Biochemist: The target is a DUF427 domain-containing protein from Actinomycetota: MYVSSQIEIEATKRRVTVRIGNTTIAESTRAQRMTEGDLPVRHYLPSEDVMMEMLEPSETITHCPYKGDARYWNVTVEGSEFKDMVWSYSTPLEEVSAIAGLLCFYDERVSLEVGE

The starting antibody Fv is: VH: QVQLVESGGGVVRPGRSLRLSCAASGFTFGEYNMNWVRQAPGKGLEWVAYISAFKGKTYYRDSVKGRFTISRDDSKNTLYLQMNSLRTEDTAVYYCARVLEVKIDGDRPSEPMDVWGLGTTVTVSS VL: DIVMTQSPLSLSVTPGEPASISCRSSQSLLLYPGVSLLDWYLQKPGHSPQLLIYLASTRASGVPDRFSGSGSGTEYTLKISRVEAEDVGVYYCMQTIEWPRTFGQGTKLEIK

Predicted structure:
């Protein structure tokens, strides 16, 4: 059984860099690092640290009972579109309010590096 | 017309090798995670191996780990299974299957297999 | 490894009558409350498997609404409200909550 008490959020000053190929999409020293049970560790980034002009809103919406409703963006890099590559919880549940409005990328499909 | 076609099966003695291929058409192969699934004669389905799109992360069932290697060549729209040190227990029809990533939330998709190949038969006997 | 146990292993049904197939897992398949990583497949005689249901209850594209899935935790059910001749084959449940992925042993459905 998965329970919400397994979510931990920690601010980090480590440099998080996100690339597709050689193109940098995001770079931040203000990430919120989330651990959630057995799920992959995720880094939520302020939109100010993301190349928002490469992102186009998607119609995809999902619901997590512990985090709230997520909305998604597609990313376009050098004419190639990567669908639903980025998500955000704009009005998350209280326990995870630290990630409100922050953007998160799928590590599985991008190059994500954490400094040091 | 989305399609997967396996090839490379055959009859071999134990300890030998075979390489299976799975040719994909009608969709952008490089965007999809892929599985190999096998079925021994008269038996049920058994998951064998998985490879992710983009980063090529792999997982194997324990009984084939170290002997089988899943790989992909996105420029050729082809999935491979290199099978070394074959055993009689590996005798089966081998299917490749496309994973449909269904978003659940931002962290983990559901991964059903929405397109299956026709299968290729591997027989390992002395 | 998560063991998936189906019952019955064989089922003979008069056309037009309902059928029900159970799948039990040795561990919970819940990712979250209300979200189960349990899929159902049908393998018709002489054919490759085809996806019927994913996320325990969501029908795959093109699957008739006479097929429905339900369940949570460790117990899941596939129901066919009115069996047709084309529904003959072997039904498999499969979990994707953890590695290795595992199938049930299959349930063969036949027409009387």
């Amino acid at each position: 059984m998965y329970v919400s008490s397994q979510i931990e959020i920690e601010a980090t000053k480590r440099r998080v860099t996100v690339r597709i190929g050689n193109t940098t999409i995001a770079e931040s020293t203000r990430a919120q690092r989330m651990t959630e049970g057995d799920l992959p560790v995720r880094h939520y980034l302020p939109s100010e640290d993301v190349m928002m002009e490469m992102l186009e809103p998607s119609e995809t919406i999902t619901h997590c009972p512990y985090k709230g409703d997520a909305r998604y963006w597609n990313v376009t890099v050098e004419g190639s579109e990567f669908k639903d590559m980025v998500w955000s919880y704009s009005t998350p549940l209280e326990e995870v309010s630290a990630i409100a409005g922050l953007l998160c990328f799928y590590d599985e499909r991008v190059s994500l590096e954490v400094g040091e | 017309q989305v399609q997967l076609v396996e090839s490379g099966g055959g009859v071999v003695r134990p300890g030998r090798s075979l390489r299976l291929s799975c040719a994909a058409s009608g969709f952008t192969f490089g965007e999809y995670n892929m599985n190999w699934v096998r079925q021994a004669p008269g038996k049920g389905l058994e998951w064998v191996a998985y490879i992710s799109a983009f980063k090529g992360k792999t997982y194997y069932r324990d009984s084939v780990k170290g002997r089988f290697t899943i790989s992909r060549d996105d420029s050729k729209n082809t999935l491979y299974l290199q099978m070394n040190s074959l055993r009689t227990e590996d005798t089966a029809v081998y299917y490749c299957a496309r994973v449909l990533e269904v978003k659940i939330d931002g962290d983990r998709p559901s991964e059903p297999m929405d397109v299956w190949g026709l299968g290729t038969t591997v027989t390992v006997s002395s | 490894d998560i063991v998936m146990t189906q019952s019955p292993l064989s089922l003979s049904v008069t056309p037009g009558e309902p059928a029900s197939i159970s799948c039990r897992s040795s561990q919970s398949l819940l990712l979250y409350p209300g979200v189960s990583l349990l899929d159902w497949y049908l393998q018709k005689p002489g054919h490759s498997p085809q996806l019927l249901i994913y996320l325990a209850s969501t029908r795959a594209s093109g699957v008739p609404d006479r097929f429905s899935g339900s369940g949570s935790g460790t117990e899941y059910t596939l129901k066919i409200s009115r069996v047709e001749a084309e529904d003959v084959g072997v039904y498999y449940c499969m979990q994707t909550i953890e590695w290795p992925r595992t199938f049930g042993q299959g349930t063969k459905l036949e027409i009387k």

How does it sit?

Structural biologist: All structures and outcomes here are computed predictions, assessed at the interface, rather than measurements. Numbering runs sequentially along each chain. In CDR-H3, VH Asp105 and Asp107 form salt bridges with target Lys67, the latter also with target Arg42, while VH Glu101 pairs with target Arg109. CDR-H2 meets the target's Asp107 to Val110 loop, and CDR-L1 covers target Cys64, Pro65 and Tyr66.

Biochemist: After VH p.Glu101His/VL p.Tyr32Trp, how well does it bind?

Structural biologist: Less well than the start, by prediction. VH Glu101 gives up its negative charge, and VL Tyr32, which lies against target Cys64, Pro65 and Tyr66, grows bulkier. The mutant cannot be placed reliably, and either substitution could be responsible.

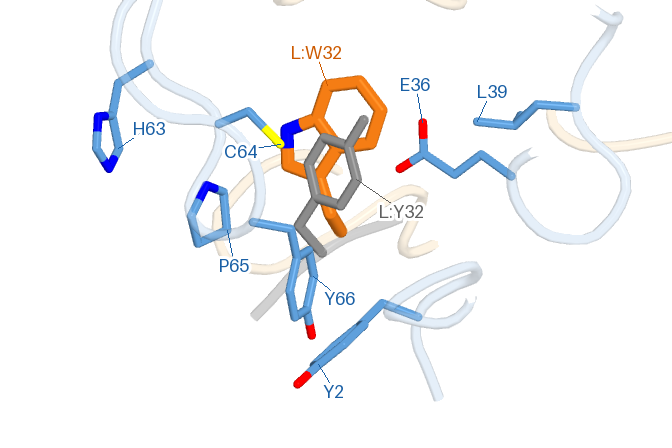
VL p.Tyr32Trp near target Cys64, Pro65 and Tyr66, with the old side chain gray, the new orange and target residues blue. These views use one predicted model apiece and draw its polar contacts as dashes; only those that persist from model to model count as bonds in the text.

Biochemist: Can I order VH p.Glu101Lys and expect to keep binding?

Structural biologist: No, predicted binding drops. The new geometry is uncertain, but a positive charge replacing the partner of target Arg109 plausibly turns attraction into repulsion.

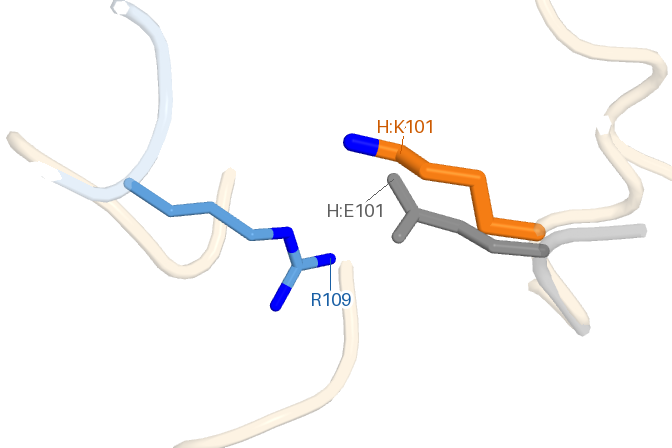
VH p.Glu101Lys laid onto the earlier design's pose, beside target Arg109.

Biochemist: Is binding gained or reduced with VH p.Phe54Tyr/VH p.Asp105Tyr?

Structural biologist: Reduced, in the prediction. VH Phe54, resting on target Arg109, acquires a hydroxyl, while VH Asp105 loses the charge that pairs with target Lys67. No dependable pose emerges, and I cannot separate their effects.

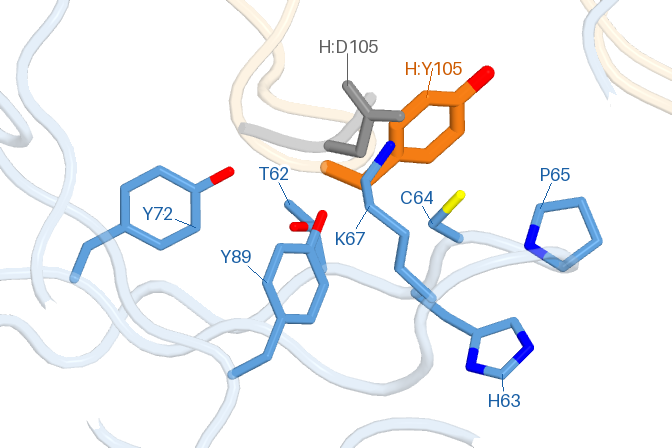
VH p.Asp105Tyr near target His63, Cys64 and Lys67.

Biochemist: How well does it bind after VH p.Lys55Arg?

Structural biologist: I expect less well. The lysine hydrogen-bonds to the backbone of target Asp107 and Val110 and leans on target Glu108. Arginine keeps the charge, but its broad, flat tip may fit those backbone groups poorly; its placement is unresolved.

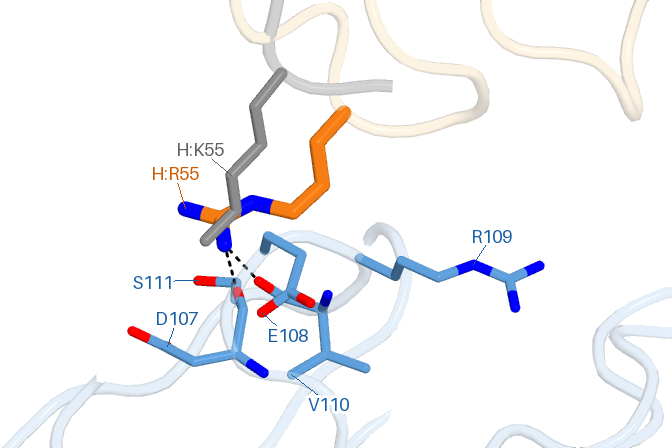
VH p.Lys55Arg beside target Asp107, Glu108 and Val110.

Biochemist: Is VH p.Glu101Gln safe to order?

Structural biologist: No, binding is expected to drop, so the start remains the current lead. Glutamine keeps glutamate's size but cannot form a salt bridge with target Arg109. That suggests the charge matters here, though there is no trustworthy pose to check.

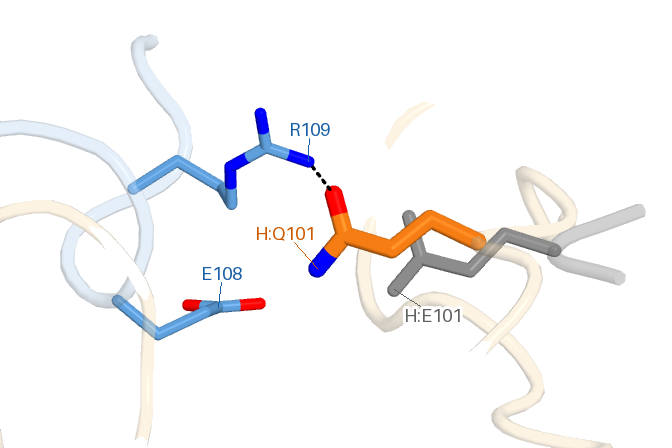
VH p.Glu101Gln near target Glu108 and Arg109.

Biochemist: Is binding gained or reduced with VH p.Asp105Phe?

Structural biologist: Gained, as modelled, and this becomes the current lead. The salt bridge to target Lys67 goes, but the ring keeps contact with target Cys64 and adds His63. Elsewhere, VH Lys55 gains a salt bridge to target Asp107, and VH Glu101 replaces VH Lys103 against target Tyr106. Nonpolar packing seems to suit this spot; the earlier tyrosine mutant may suffer from its hydroxyl or its companion substitution.

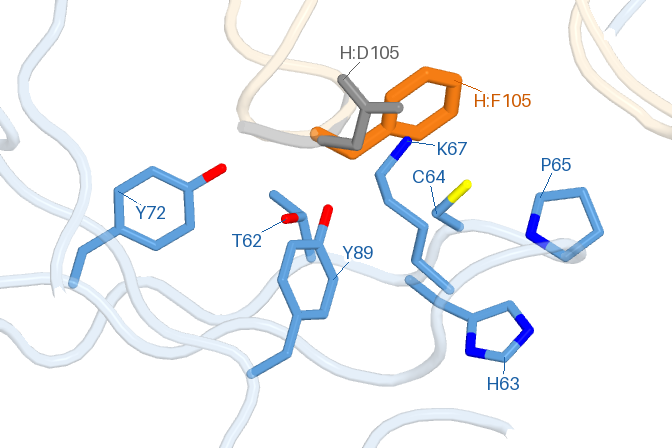
VH p.Asp105Phe near target His63, Cys64 and Lys67.

Biochemist: After adding VH p.Tyr32Glu/VH p.Ile104Tyr, how well does it bind?

Structural biologist: Far less well, by prediction, and without a settled pose. VH Tyr32 only grazes target Arg109, as VH Ile104 does target Thr62, so their contacts don't explain the loss.

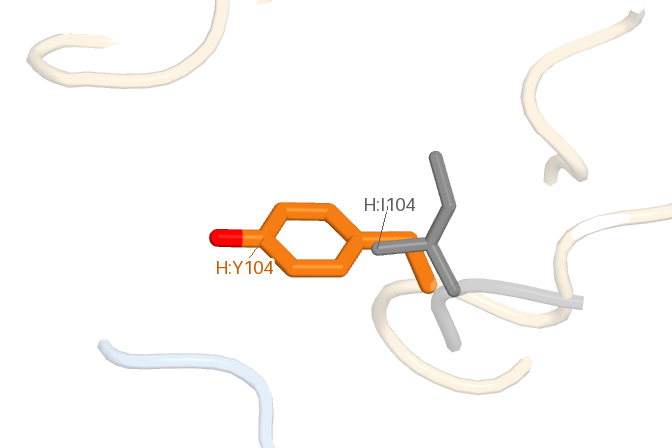
VH p.Ile104Tyr, with no target residue close enough to draw.

Biochemist: Can I order VH p.Phe105Val/VH p.Gly106Pro and expect to keep binding?

Structural biologist: Yes, predicted binding improves, and both carry forward. Valine keeps target Cys64 but leaves His63. Glycine offers a backbone hydrogen bond to target Tyr72, whereas proline nestles against target Ala70, Tyr72, Trp87 and Tyr89, its backbone bonding to target Tyr106. VH Lys103 also takes back the contact with that tyrosine from VH Glu101, while approaching the like-charged target Arg109. Covering the aromatic patch may drive the gain, but neither substitution is tested alone.

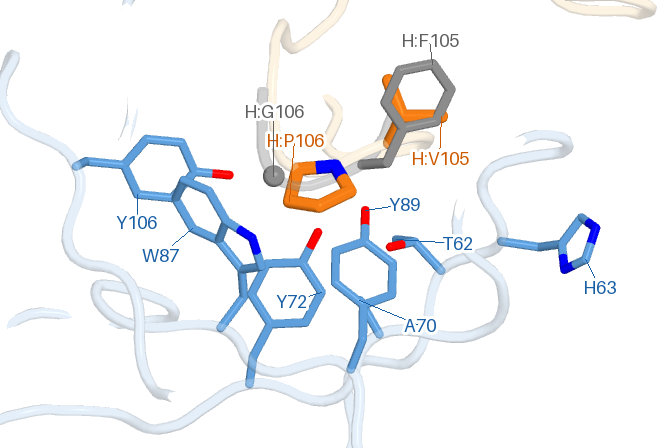
VH p.Phe105Val/VH p.Gly106Pro among target His63, Ala70, Tyr72, Trp87 and Tyr89.

Biochemist: Is binding gained or reduced with VH p.Phe54Glu?

Structural biologist: Greatly reduced, as computed. In the current lead, this ring lies against target Phe82 and Arg109. Glutamate could in principle pair with arginine, but it probably sacrifices useful flat packing surface. Its own contacts are uncertain.

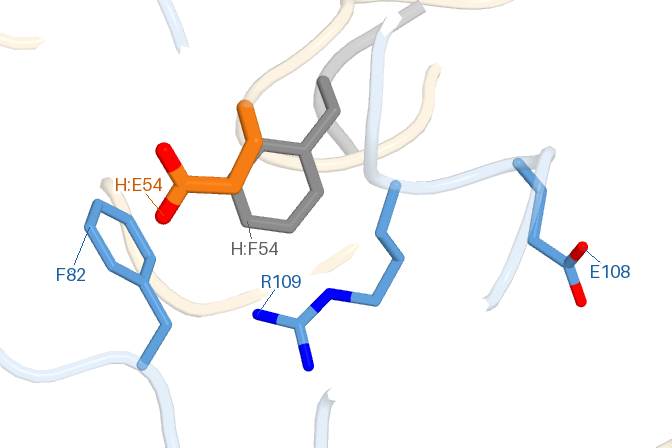
VH p.Phe54Glu near target Phe82, Glu108 and Arg109.

Biochemist: And how well does VH p.Phe54Asp bind?

Structural biologist: Far less well than the current lead, by prediction, with no reliable placement. The shorter acid also removes the ring, and nearby target Glu108 may disfavor either negative side chain.

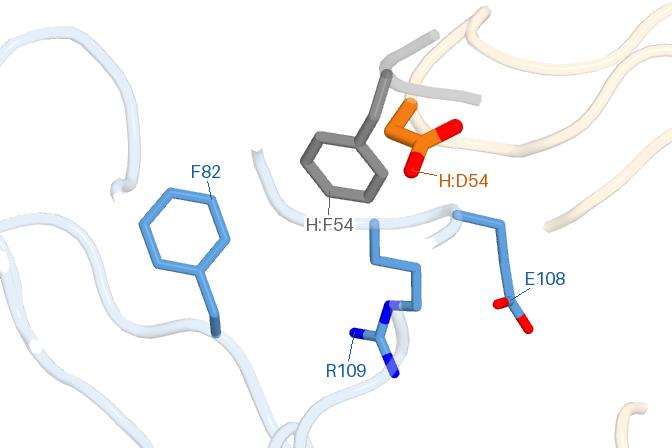
VH p.Phe54Asp near target Phe82, Glu108 and Arg109.

Biochemist: Is VL p.Pro33Phe safe to order?

Structural biologist: No, expected binding falls sharply. Proline sits against target Pro65 and Tyr66 and restricts the CDR-L1 backbone. Phenylalanine may disturb that compact fit, although the mutant's arrangement is unclear.

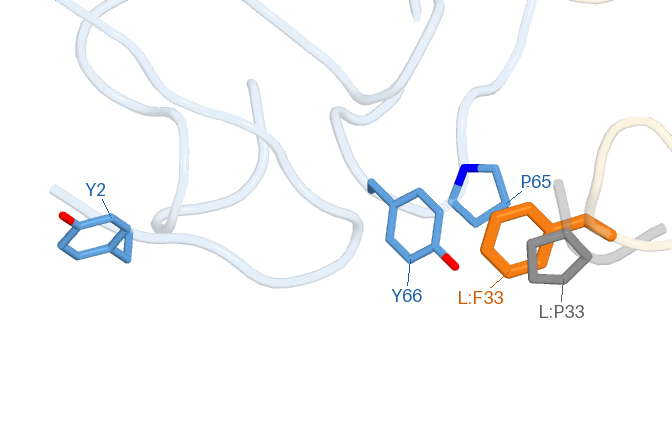
VL p.Pro33Phe near target Tyr2, Pro65 and Tyr66.

Biochemist: Is binding gained or reduced with VH p.Asp107His?

Structural biologist: Greatly reduced, in the prediction. Although close to the like-charged target Glu36, the aspartate forms a salt bridge with target Lys67 and a backbone hydrogen bond to target Arg42. Histidine yields no convincing pose, and losing the charge pair is a likely cause.

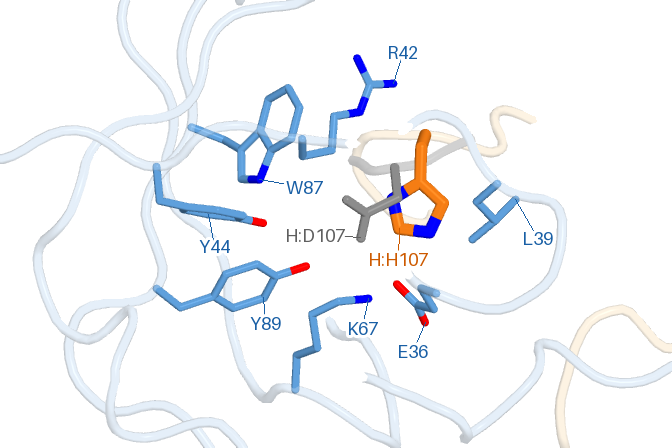
VH p.Asp107His among target Glu36, Arg42 and Lys67.

Biochemist: After VH p.Asp107Glu, how well does it bind?

Structural biologist: Far better, by prediction, making it the current lead. Glutamate keeps the bonds to target Lys67 and Arg42, and now also lies along that lysine and hydrogen-bonds to target Tyr89. One extra methylene apparently supplies useful reach, even though target Glu36 stays close and VH Phe54 loses touch with target Phe82.

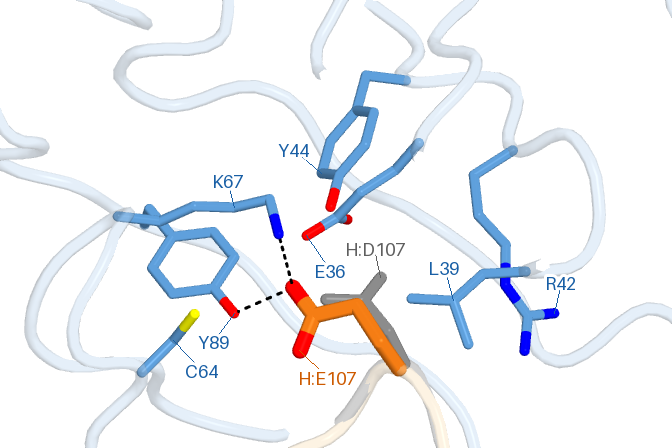
VH p.Asp107Glu among target Glu36, Arg42, Lys67 and Tyr89.

Biochemist: Can I order VH p.Glu107Ile and expect to keep binding?

Structural biologist: No, modelled binding drops steeply. Isoleucine keeps the backbone bond and settles against target Leu39, Pro40 and Arg42, but abandons target Lys67 and Tyr89. Neither the new packing nor a restored salt bridge between VH Glu101 and target Arg109 appears to compensate.

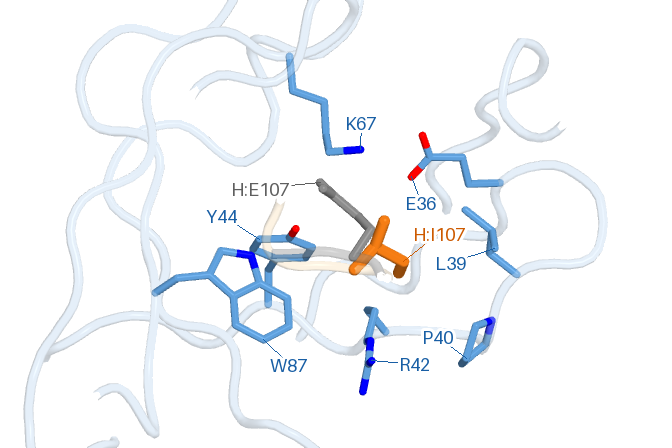
VH p.Glu107Ile near target Leu39, Pro40, Arg42 and Lys67.

Biochemist: Is binding gained or reduced with VL p.Pro33Trp?

Structural biologist: Greatly reduced, as computed. Tryptophan retains target Pro65 and Tyr66 and trades target Tyr2 for Leu39. Its neighbor VL Tyr32 loses its packing against target Cys64 and Pro65 and its hydrogen bond to target Lys67. The bulk seems to dislodge that tyrosine, outweighing contacts gained by VH Phe54, Glu101 and Glu107.

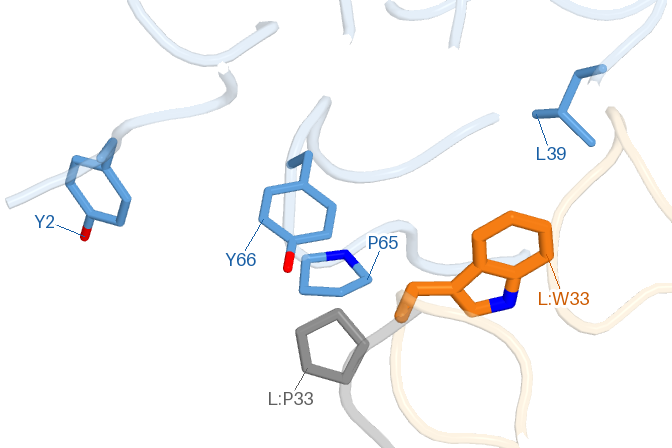
VL p.Pro33Trp near target Tyr2, Leu39, Pro65 and Tyr66.

Biochemist: Which design comes out best overall?

Structural biologist: The one carrying VH p.Asp105Val/VH p.Gly106Pro/VH p.Asp107Glu, predicted to bind far better than the start, with a confidently modelled interface: VH: QVQLVESGGGVVRPGRSLRLSCAASGFTFGEYNMNWVRQAPGKGLEWVAYISAFKGKTYYRDSVKGRFTISRDDSKNTLYLQMNSLRTEDTAVYYCARVLEVKIVPERPSEPMDVWGLGTTVTVSS VL: DIVMTQSPLSLSVTPGEPASISCRSSQSLLLYPGVSLLDWYLQKPGHSPQLLIYLASTRASGVPDRFSGSGSGTEYTLKISRVEAEDVGVYYCMQTIEWPRTFGQGTKLEIK

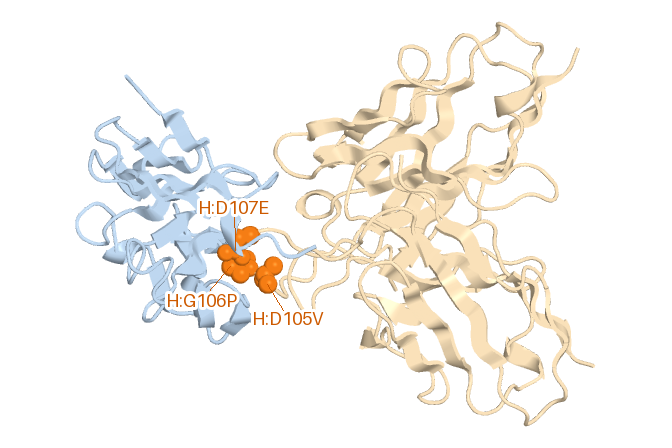
The whole final complex, target pale blue and binder pale orange, with side chains that differ from the start as orange spheres.

Biochemist: So what does this target want from a binder?

Structural biologist: The predictions favor a CDR-H3 with a nonpolar side chain at VH 105 against target Cys64 and proline at VH 106 on the aromatic patch, the proline supported only alongside valine. At VH 107 they favor glutamate, long enough to reach both target Lys67 and Tyr89, over aspartate, histidine or isoleucine.

Around that core, they favor keeping VH Phe54 against target Arg109, VH Lys55 at the loop backbone, and compact VL Pro33 beside VL Tyr32. VH Glu101 is preferred in the starting design, though its salt bridge is absent from the best one. They argue against acids at VH 54, arginine at VH 55 and large aromatics at VL 33.